Q: The target is a phage protein from Enterobacterales: MKKITLLLMLLASTQADATVNQWTRTWVQGVTEYRIQGKDGAELLLTCSPDDNAFVQYSAPDGKTLTSGNDDGRSVQAQVDSGDTFLINDTFSDAGGSNFEAFWDAARKSHRIHITATGLPSATFTFSNAAKILPEFDKSGCLTRM

The starting design is an 80-residue minibinder: MSEAEVLAIIEARFNALLATVRETRDREFLNSPDRQRAHVADMEKEARAGGVDPESEAFKEAKHKFMRELMIIRLEFRKQ

Backbone model:
């Protein structure tokens, strides 16, 4: 009984600690979630579903968020390693879909992503497991240009 | 009724369901792709009946906004 109670408490603690500076993948009823969290509280979330285009949510260190959406012209841009910078939050247009696919291909081989977002603090994510968690785009479950 | 008026009614129905999902915290709907697809199919049927092509950019944008908002709500409920 003591071991079972302690194990439950440890699982809750370790799950929260294990997600910083590592990509994670979870699947919940038709949606695949790819997430990277930074020590500063920032988060980049990429979701894939067969029913809609890929969805992006950036959460800044101050807790403000910016998501996929074309309503107000605000952008989420991702610089991969020291290389190219991609506009990633437009996944609905032809150009936006192409940008997201190119971002994905670069990100899965990378170790650092720097996010800049309209009106939000920037963040840098570092990690070593992107190739293990982010599959090739064709196997990601993500759709673009629907 | 004009196509603009039909589309406005469809958008209002999408928004009403979103409001209900938020108010009742309907996690079962949020996590049921089949129920979400069925609702979209119903709205496509209503669009056709009113002369709005479901393949039009206007309808596709309404559908995309609905699906995007469902994802936002799902993520909000998971932060609790």
């Amino acid at each position: 009984m003591k071991k079972i109670t302690l194990l439950l408490m440890l699982l809750a603690s370790t799950q929260a600690d294990a997600t910083v500076n590592q990509w994670t993948r979870t699947w919940v009823q038709g949606v695949t979630e790819y997430r990277i969290q930074g020590k500063d509280g920032a988060e980049l979330l990429l979701t894939c579903s067969p029913d809609d285009n890929a969805f992006v949510q950036y959460s800044a260190p101050d807790g403000k968020t910016l998501t996929s959406g074309n309503d107000d012209g605000r952008s989420v841009q991702a610089q991969v390693d020291s290389g190219d910078t991609f506009l990633i939050n437009d996944t609905f247009s032809d150009a936006g879909g192409s940008n997201f696919e190119a971002f994905w291909d670069a990100a899965r081989k990378s170790h650092r992503i720097h996010i800049t977002a309209t009106g939000l603090p920037s963040a840098t994510f570092t990690f070593s497991n992107a190739a293990k968690i982010l599959p090739e785009f064709d196997k990601s479950g993500c759709l673009t240009r629907m | 009724m004009s196509e603009a008026e039909v589309l406005a009614i469809i958008e209002a129905r999408f928004n009403a369901l979103l409001a209900t999902v938020r108010e009742t915290r309907d996690r079962e709907f949020l996590n049921s792709p089949d129920r979400q697809r069925a609702h979209v199919a119903d709205m496509e049927k209503e669009a056709r009946a009113g002369g709005v092509d479901p393949e039009s950019e206007a309808f596709k944008e309404a559908k995309h906004k609905f699906m995007r908002e469902l994802m936002i709500i799902r993520l909000e409920f998971r932060k609790q």

A: All structures and binding changes discussed here are computed predictions, not measurements.

Q: The binder's Leu75, on helix 4, rests against target Leu45 and Phe55. Would L75F strengthen the predicted grip?

A: No, it weakens the predicted grip greatly, and no reliable bound arrangement emerges. The larger, rigid ring probably fits poorly where leucine sits.

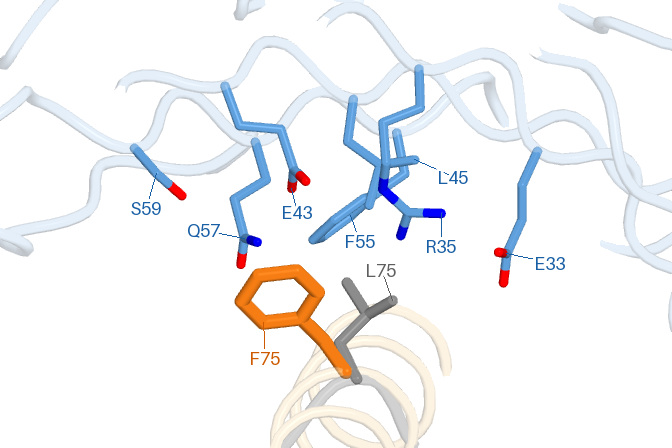
L75F overlaid on the earlier pose near target Leu45 and Phe55, with the old side chain gray, the new one orange and target residues blue. Only one of the repeated predictions is pictured each time, with dashes for its possible hydrogen bonds; the text follows the consensus of the predictions, so the two can differ.

Q: Met67, on the same helix, touches target Asp52. Could M67K give a tighter modelled hold?

A: No, a looser hold is predicted, although lysine still touches target Asp52 and hydrogen-bonds to the backbone of Asp51. Partly burying a charge may cost more than that bond returns.

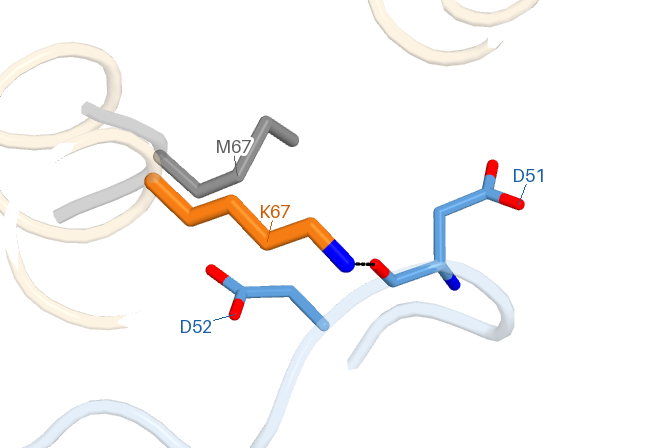
M67K beside target Asp51 and Asp52.

Q: The binder's His64, also on helix 4, hydrogen-bonds to target Asp52 and leans on Phe92. Would H64E change predicted binding?

A: Yes, it is predicted to be far weaker, with no dependable placement. Glutamate likely replaces the hydrogen bond with repulsion from the target's aspartate.

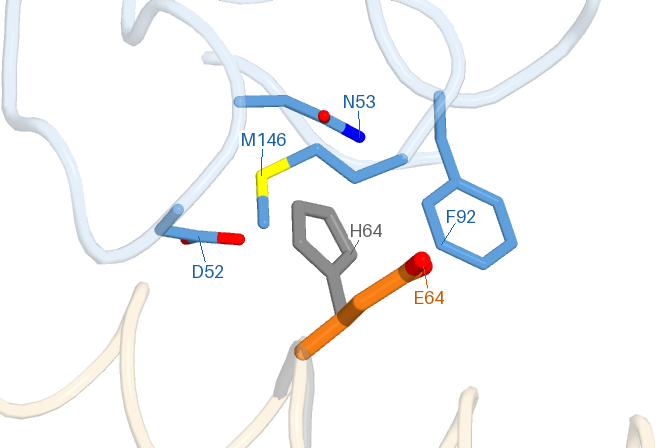
H64E overlaid on the earlier pose near target Asp52 and Phe92.

Q: Back at the binder's Met67, against target Asp52, would M67Y strengthen the modelled grip?

A: Yes, predicted binding strengthens, and this candidate becomes the baseline. Tyrosine lies against both target Asp51 and Asp52, suggesting that a broad, uncharged side chain suits this loop. Elsewhere, binder Lys60 gains contact with target Phe92, while binder Arg74 loses target Val31.

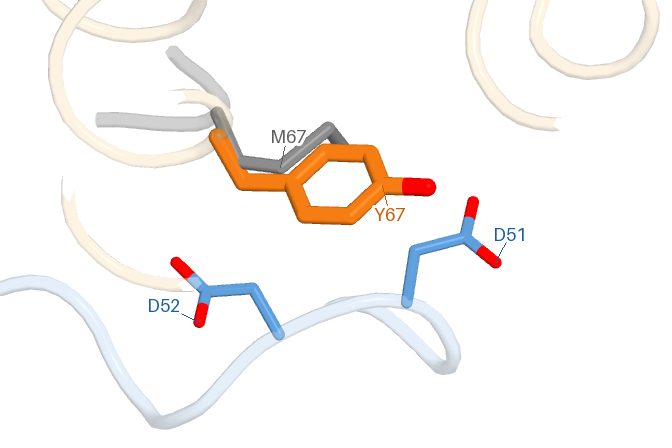
M67Y beside target Asp51 and Asp52.

Q: Arg37, on the binder's helix 3, lies against target Asp51 and forms a salt bridge with it. Could R37Y tighten the predicted hold?

A: No, the computed hold is much looser, and the binder's position becomes uncertain. Losing the charge pair is the likely cause.

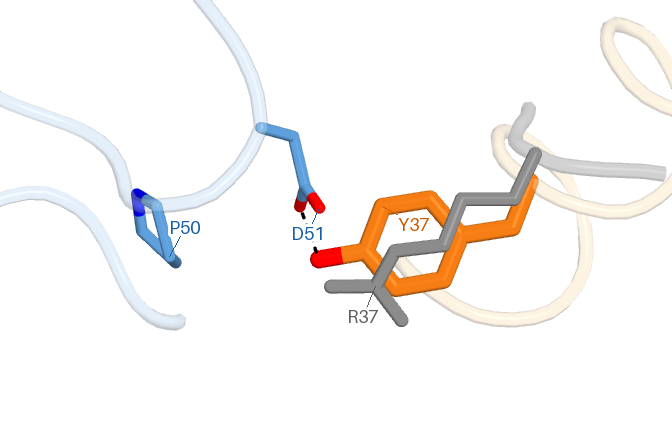
R37Y near target Pro50 and Asp51.

Q: The binder's Lys65, on helix 4, forms a salt bridge with target Asp71. Would K65R be expected to bind differently from the baseline?

A: No, essentially no differently in the prediction, so lysine stays. Arginine makes no lasting contact, and binder Lys60 loses target Phe92, so this bridge seems dispensable.

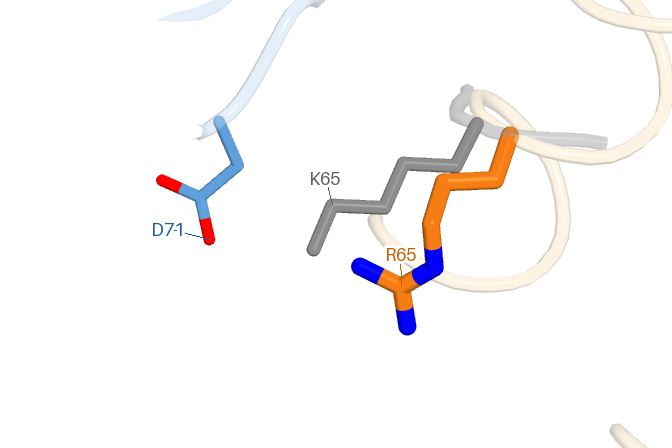
K65R near target Asp71.

Q: Would R37L, replacing the binder arginine paired with target Asp51, strengthen the predicted grip?

A: No, it sharply weakens the predicted grip, leaving no trustworthy bound structure. Leucine offers hydrocarbon packing, which apparently cannot replace the salt bridge.

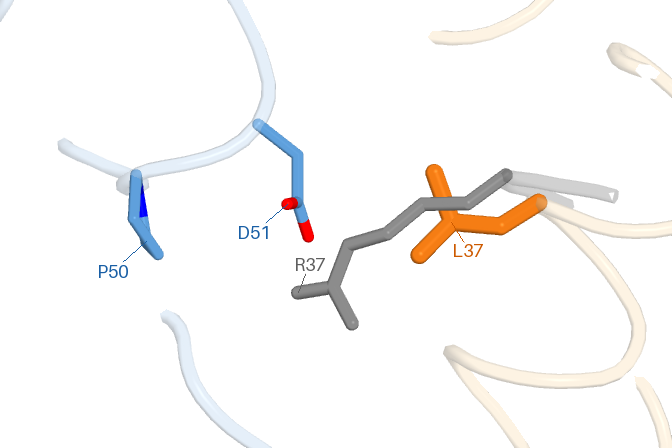
R37L near target Pro50 and Asp51.

Q: Lys60, on the binder's helix 4, touches target Phe92. Could K60R give a tighter computed hold?

A: Yes, a tighter hold is predicted, and K60R joins the baseline. Arginine keeps target Phe92 and hydrogen-bonds to the backbone of Met146, while binder Arg68 gains a bond to the backbone of target Ser68. Arginine's longer reach and extra donors may explain the gain.

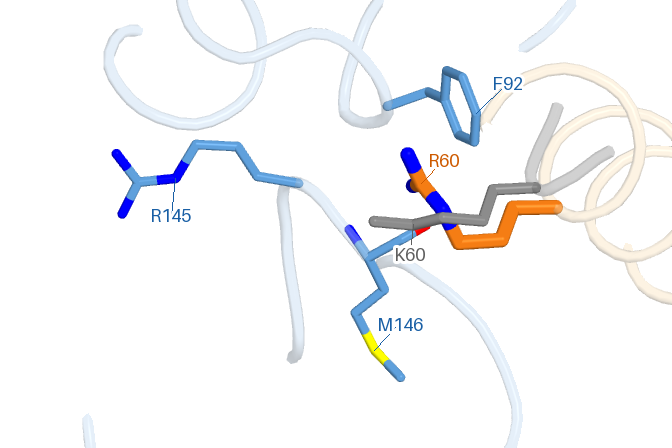
K60R near target Phe92, Arg145 and Met146.

Q: Glu57, on that helix, also touches target Phe92. Would E57R alter modelled binding?

A: No, it is predicted to be about the same, so the baseline stands. Arginine touches the same ring, which seems indifferent to this position's charge.

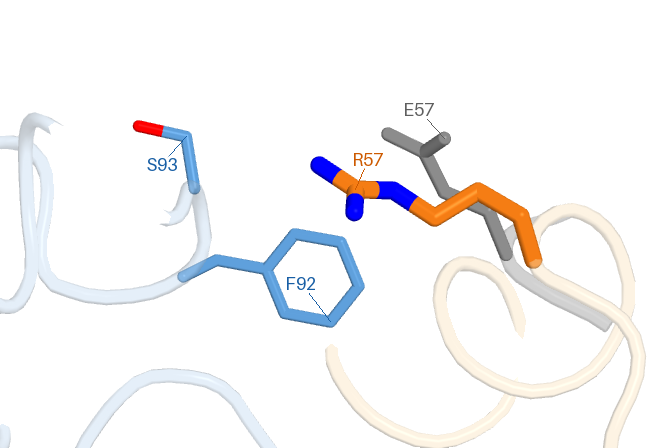
E57R near target Phe92 and Ser93.

Q: Pro33, on the binder's helix 3, only grazes target Gln29 and Asp51. Would P33R strengthen the expected grip?

A: No, predicted binding falls steeply, with no convincing complex. Such light contacts don't explain that. Proline may shape the helix, or arginine may lack room.

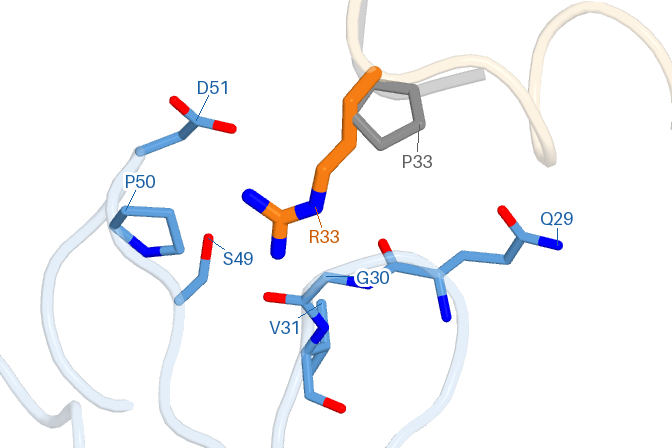
P33R overlaid on the earlier pose near target Gln29, Pro50 and Asp51.

Q: The binder's Met71, on helix 4, nestles against target Val31, Thr47 and Phe55. Could M71L tighten the modelled hold?

A: No, the predicted hold is far looser. Leucine keeps target Thr47 and Phe55 but misses Val31. Binder Arg68 also loses its bond to target Ser68, and binder Ile72 its contact with target Thr67. The shorter, branched side chain probably cannot span these strands.

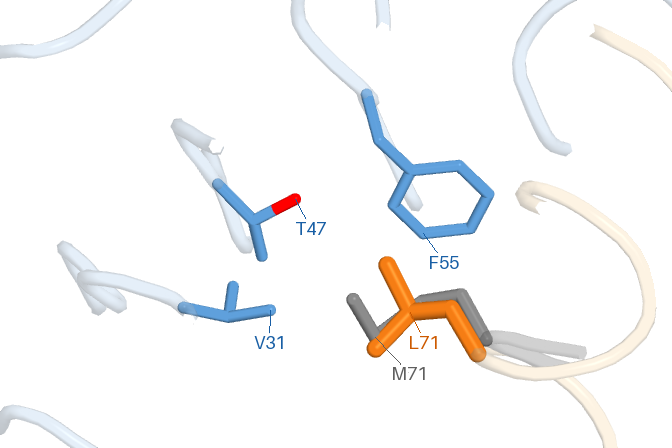
M71L against target Val31, Thr47 and Phe55.

Q: Arg78, late in the binder's helix 4, forms a salt bridge with target Glu33 but sits near the target's positive Arg35. Would R78E change predicted binding?

A: Yes, it is predicted to bind more strongly, and R78E enters the baseline. Glutamate gives up the bridge and sits near like-charged target Glu33, while binder Ile72 loses target Thr67. Relief of repulsion from target Arg35 may contribute, but the contacts don't clearly explain the gain.

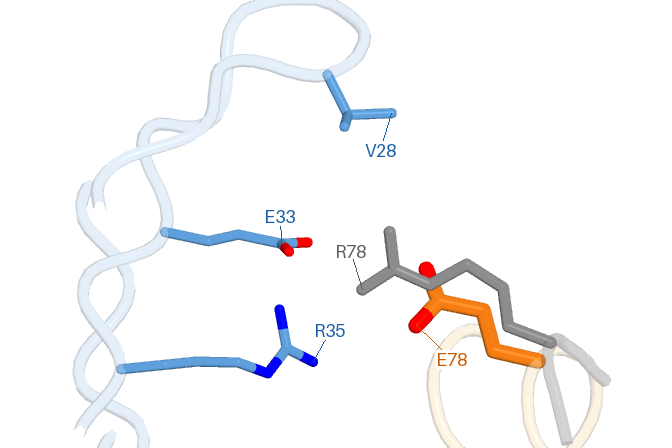
R78E near target Val28, Glu33 and Arg35.

Q: Next door, the binder's Lys79 just brushes target Thr65. Would K79Q strengthen the computed grip?

A: No, the computed grip is much weaker, and the binder cannot be placed reliably. That faint contact doesn't account for so large a loss.

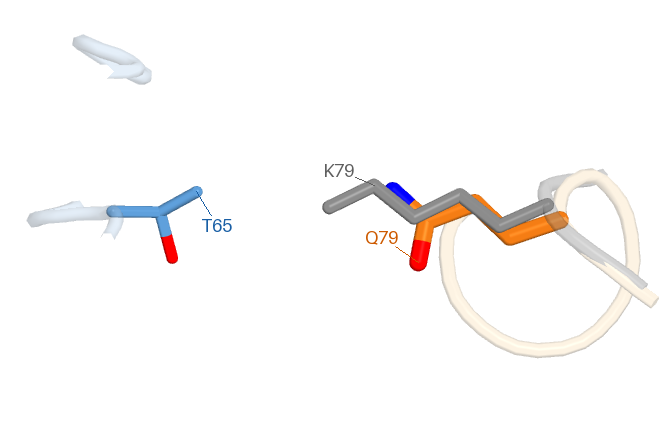
K79Q overlaid on the earlier pose near target Thr65.

Q: Could R37G, removing the binder side chain that bridges to target Asp51, tighten the predicted hold?

A: No, a far looser hold is expected. Glycine makes no lasting contact. Binder Ile72 gains target Thr67, and binder Arg74 touches and hydrogen-bonds to target Val28, but these apparently cannot offset the missing bridge.

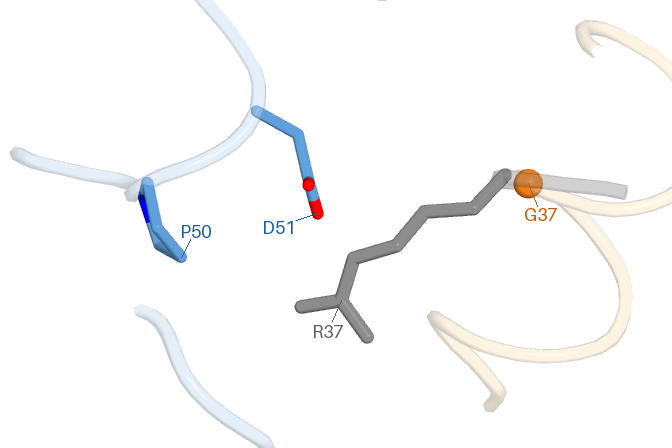
R37G near target Pro50 and Asp51.

Q: Would R37E, reversing the binder's charge opposite target Asp51, shift modelled binding?

A: Yes, it is predicted to bind far more weakly, with no well-defined complex. Attraction presumably turns into repulsion, consistent with a need for positive charge here.

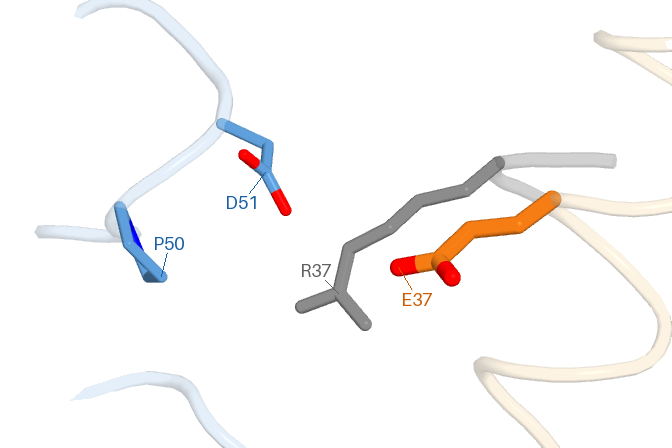
R37E near target Pro50 and Asp51.

Q: The binder's Glu61, on helix 4, touches target Phe92 and lies near like-charged Asp71. Would E61R strengthen the predicted grip?

A: No, predicted binding stays roughly where it was, and glutamate remains. Arginine keeps target Phe92, while binder Arg68 trades its hydrogen bond to the backbone of target Gly69 for one to Thr67. The repulsion removed is probably minor.

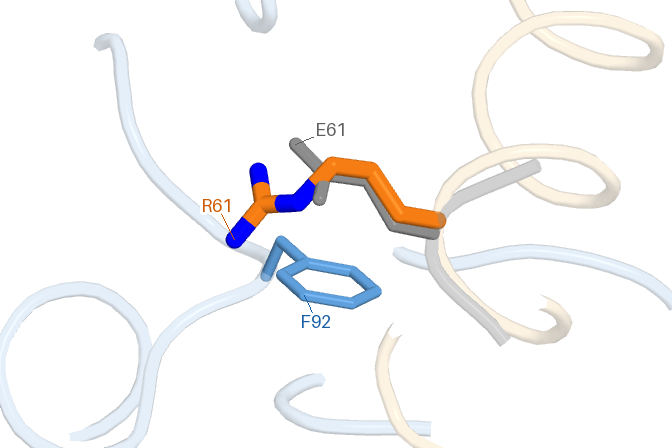
E61R beside target Phe92.

Q: Arg22, on the binder's helix 1, has no persistent target contact. Could R22D tighten the modelled hold?

A: No, the modelled hold stays similar, so the substitution is dropped. Aspartate likewise seems too distant to matter, though binder Ile72 picks up target Thr67.

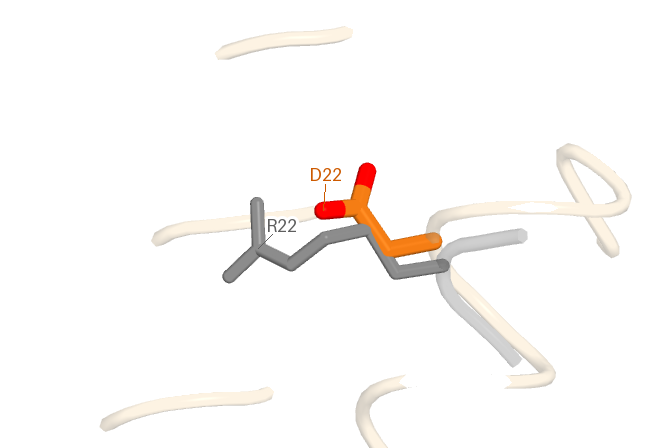
R22D, with no target residue close enough to draw.

Q: Glu55, in a binder loop, also lacks a regular partner on the target. Would E55K make any difference to predicted binding?

A: No, essentially none is predicted, and the baseline is unchanged. Lysine finds no partner either, which likely explains the tolerance.

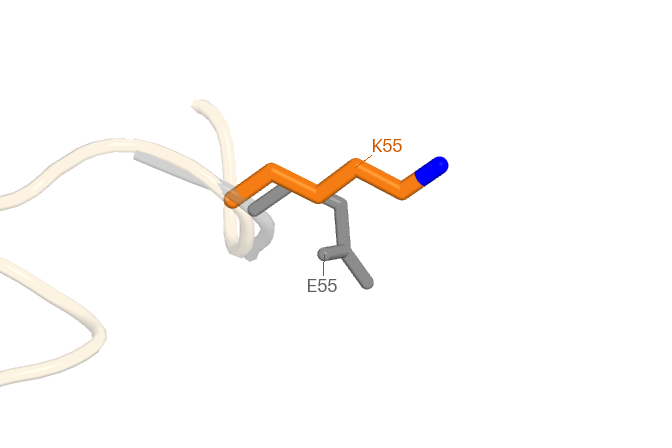
E55K, with no target residue near enough to show.

Q: Would M71W, replacing the binder methionine against target Val31, Thr47 and Phe55, strengthen the expected grip?

A: No, it greatly weakens the expected grip, and no credible bound arrangement appears. Tryptophan is probably too bulky. Together with leucine, it suggests that this spot needs a long, slender side chain.

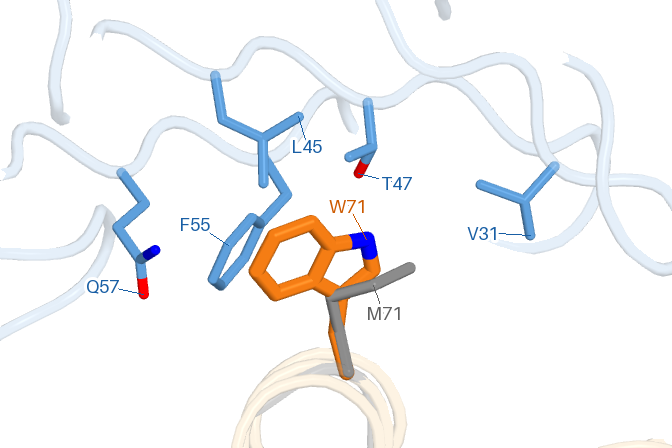
M71W overlaid on the earlier pose near target Val31, Thr47 and Phe55.

Q: Which candidate is best overall?

A: M67Y+K60R+R78E, which has a confidently modelled interface and is predicted to bind far better than the start: MSEAEVLAIIEARFNALLATVRETRDREFLNSPDRQRAHVADMEKEARAGGVDPESEAFREAKHKFYRELMIIRLEFEKQ

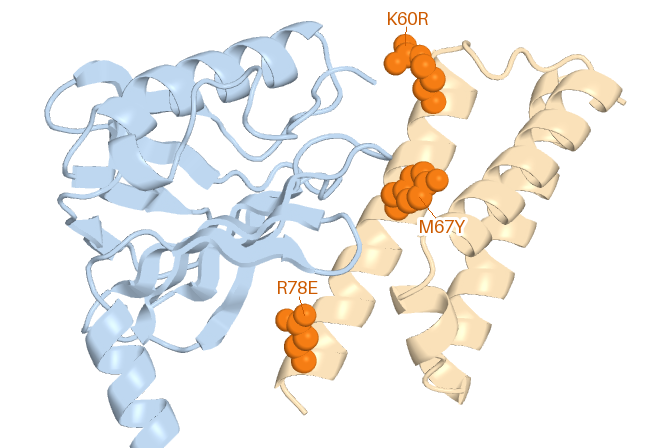
The final complex, with the target pale blue, the binder pale orange and side chains that differ from the start as orange spheres.

Q: What does this target want from a binder?

A: The predictions favor a helix laying closely fitted hydrophobic side chains across the target's strands. Binder Met71, Ile72 and Leu75 gather around target Phe55, with slender methionine preferred at 71 and leucine at 75. At the target's acidic Asp51 and Asp52 loop, they favor the binder's positive Arg37, hydrogen-bonding His64 and aromatic Tyr67. They also prefer arginine at binder position 60, by target Phe92 and Met146, and glutamate at 78, for less clear reasons.

On the binder, they disfavor bulky rings at 71 or 75, leucine at 71, glutamate at 64, lysine at 67 and every tried replacement of Arg37. Pro33 and Lys79 look worth keeping despite their light contacts, whereas charge reversals at 22, 55, 57 and 61 offer no predicted gain.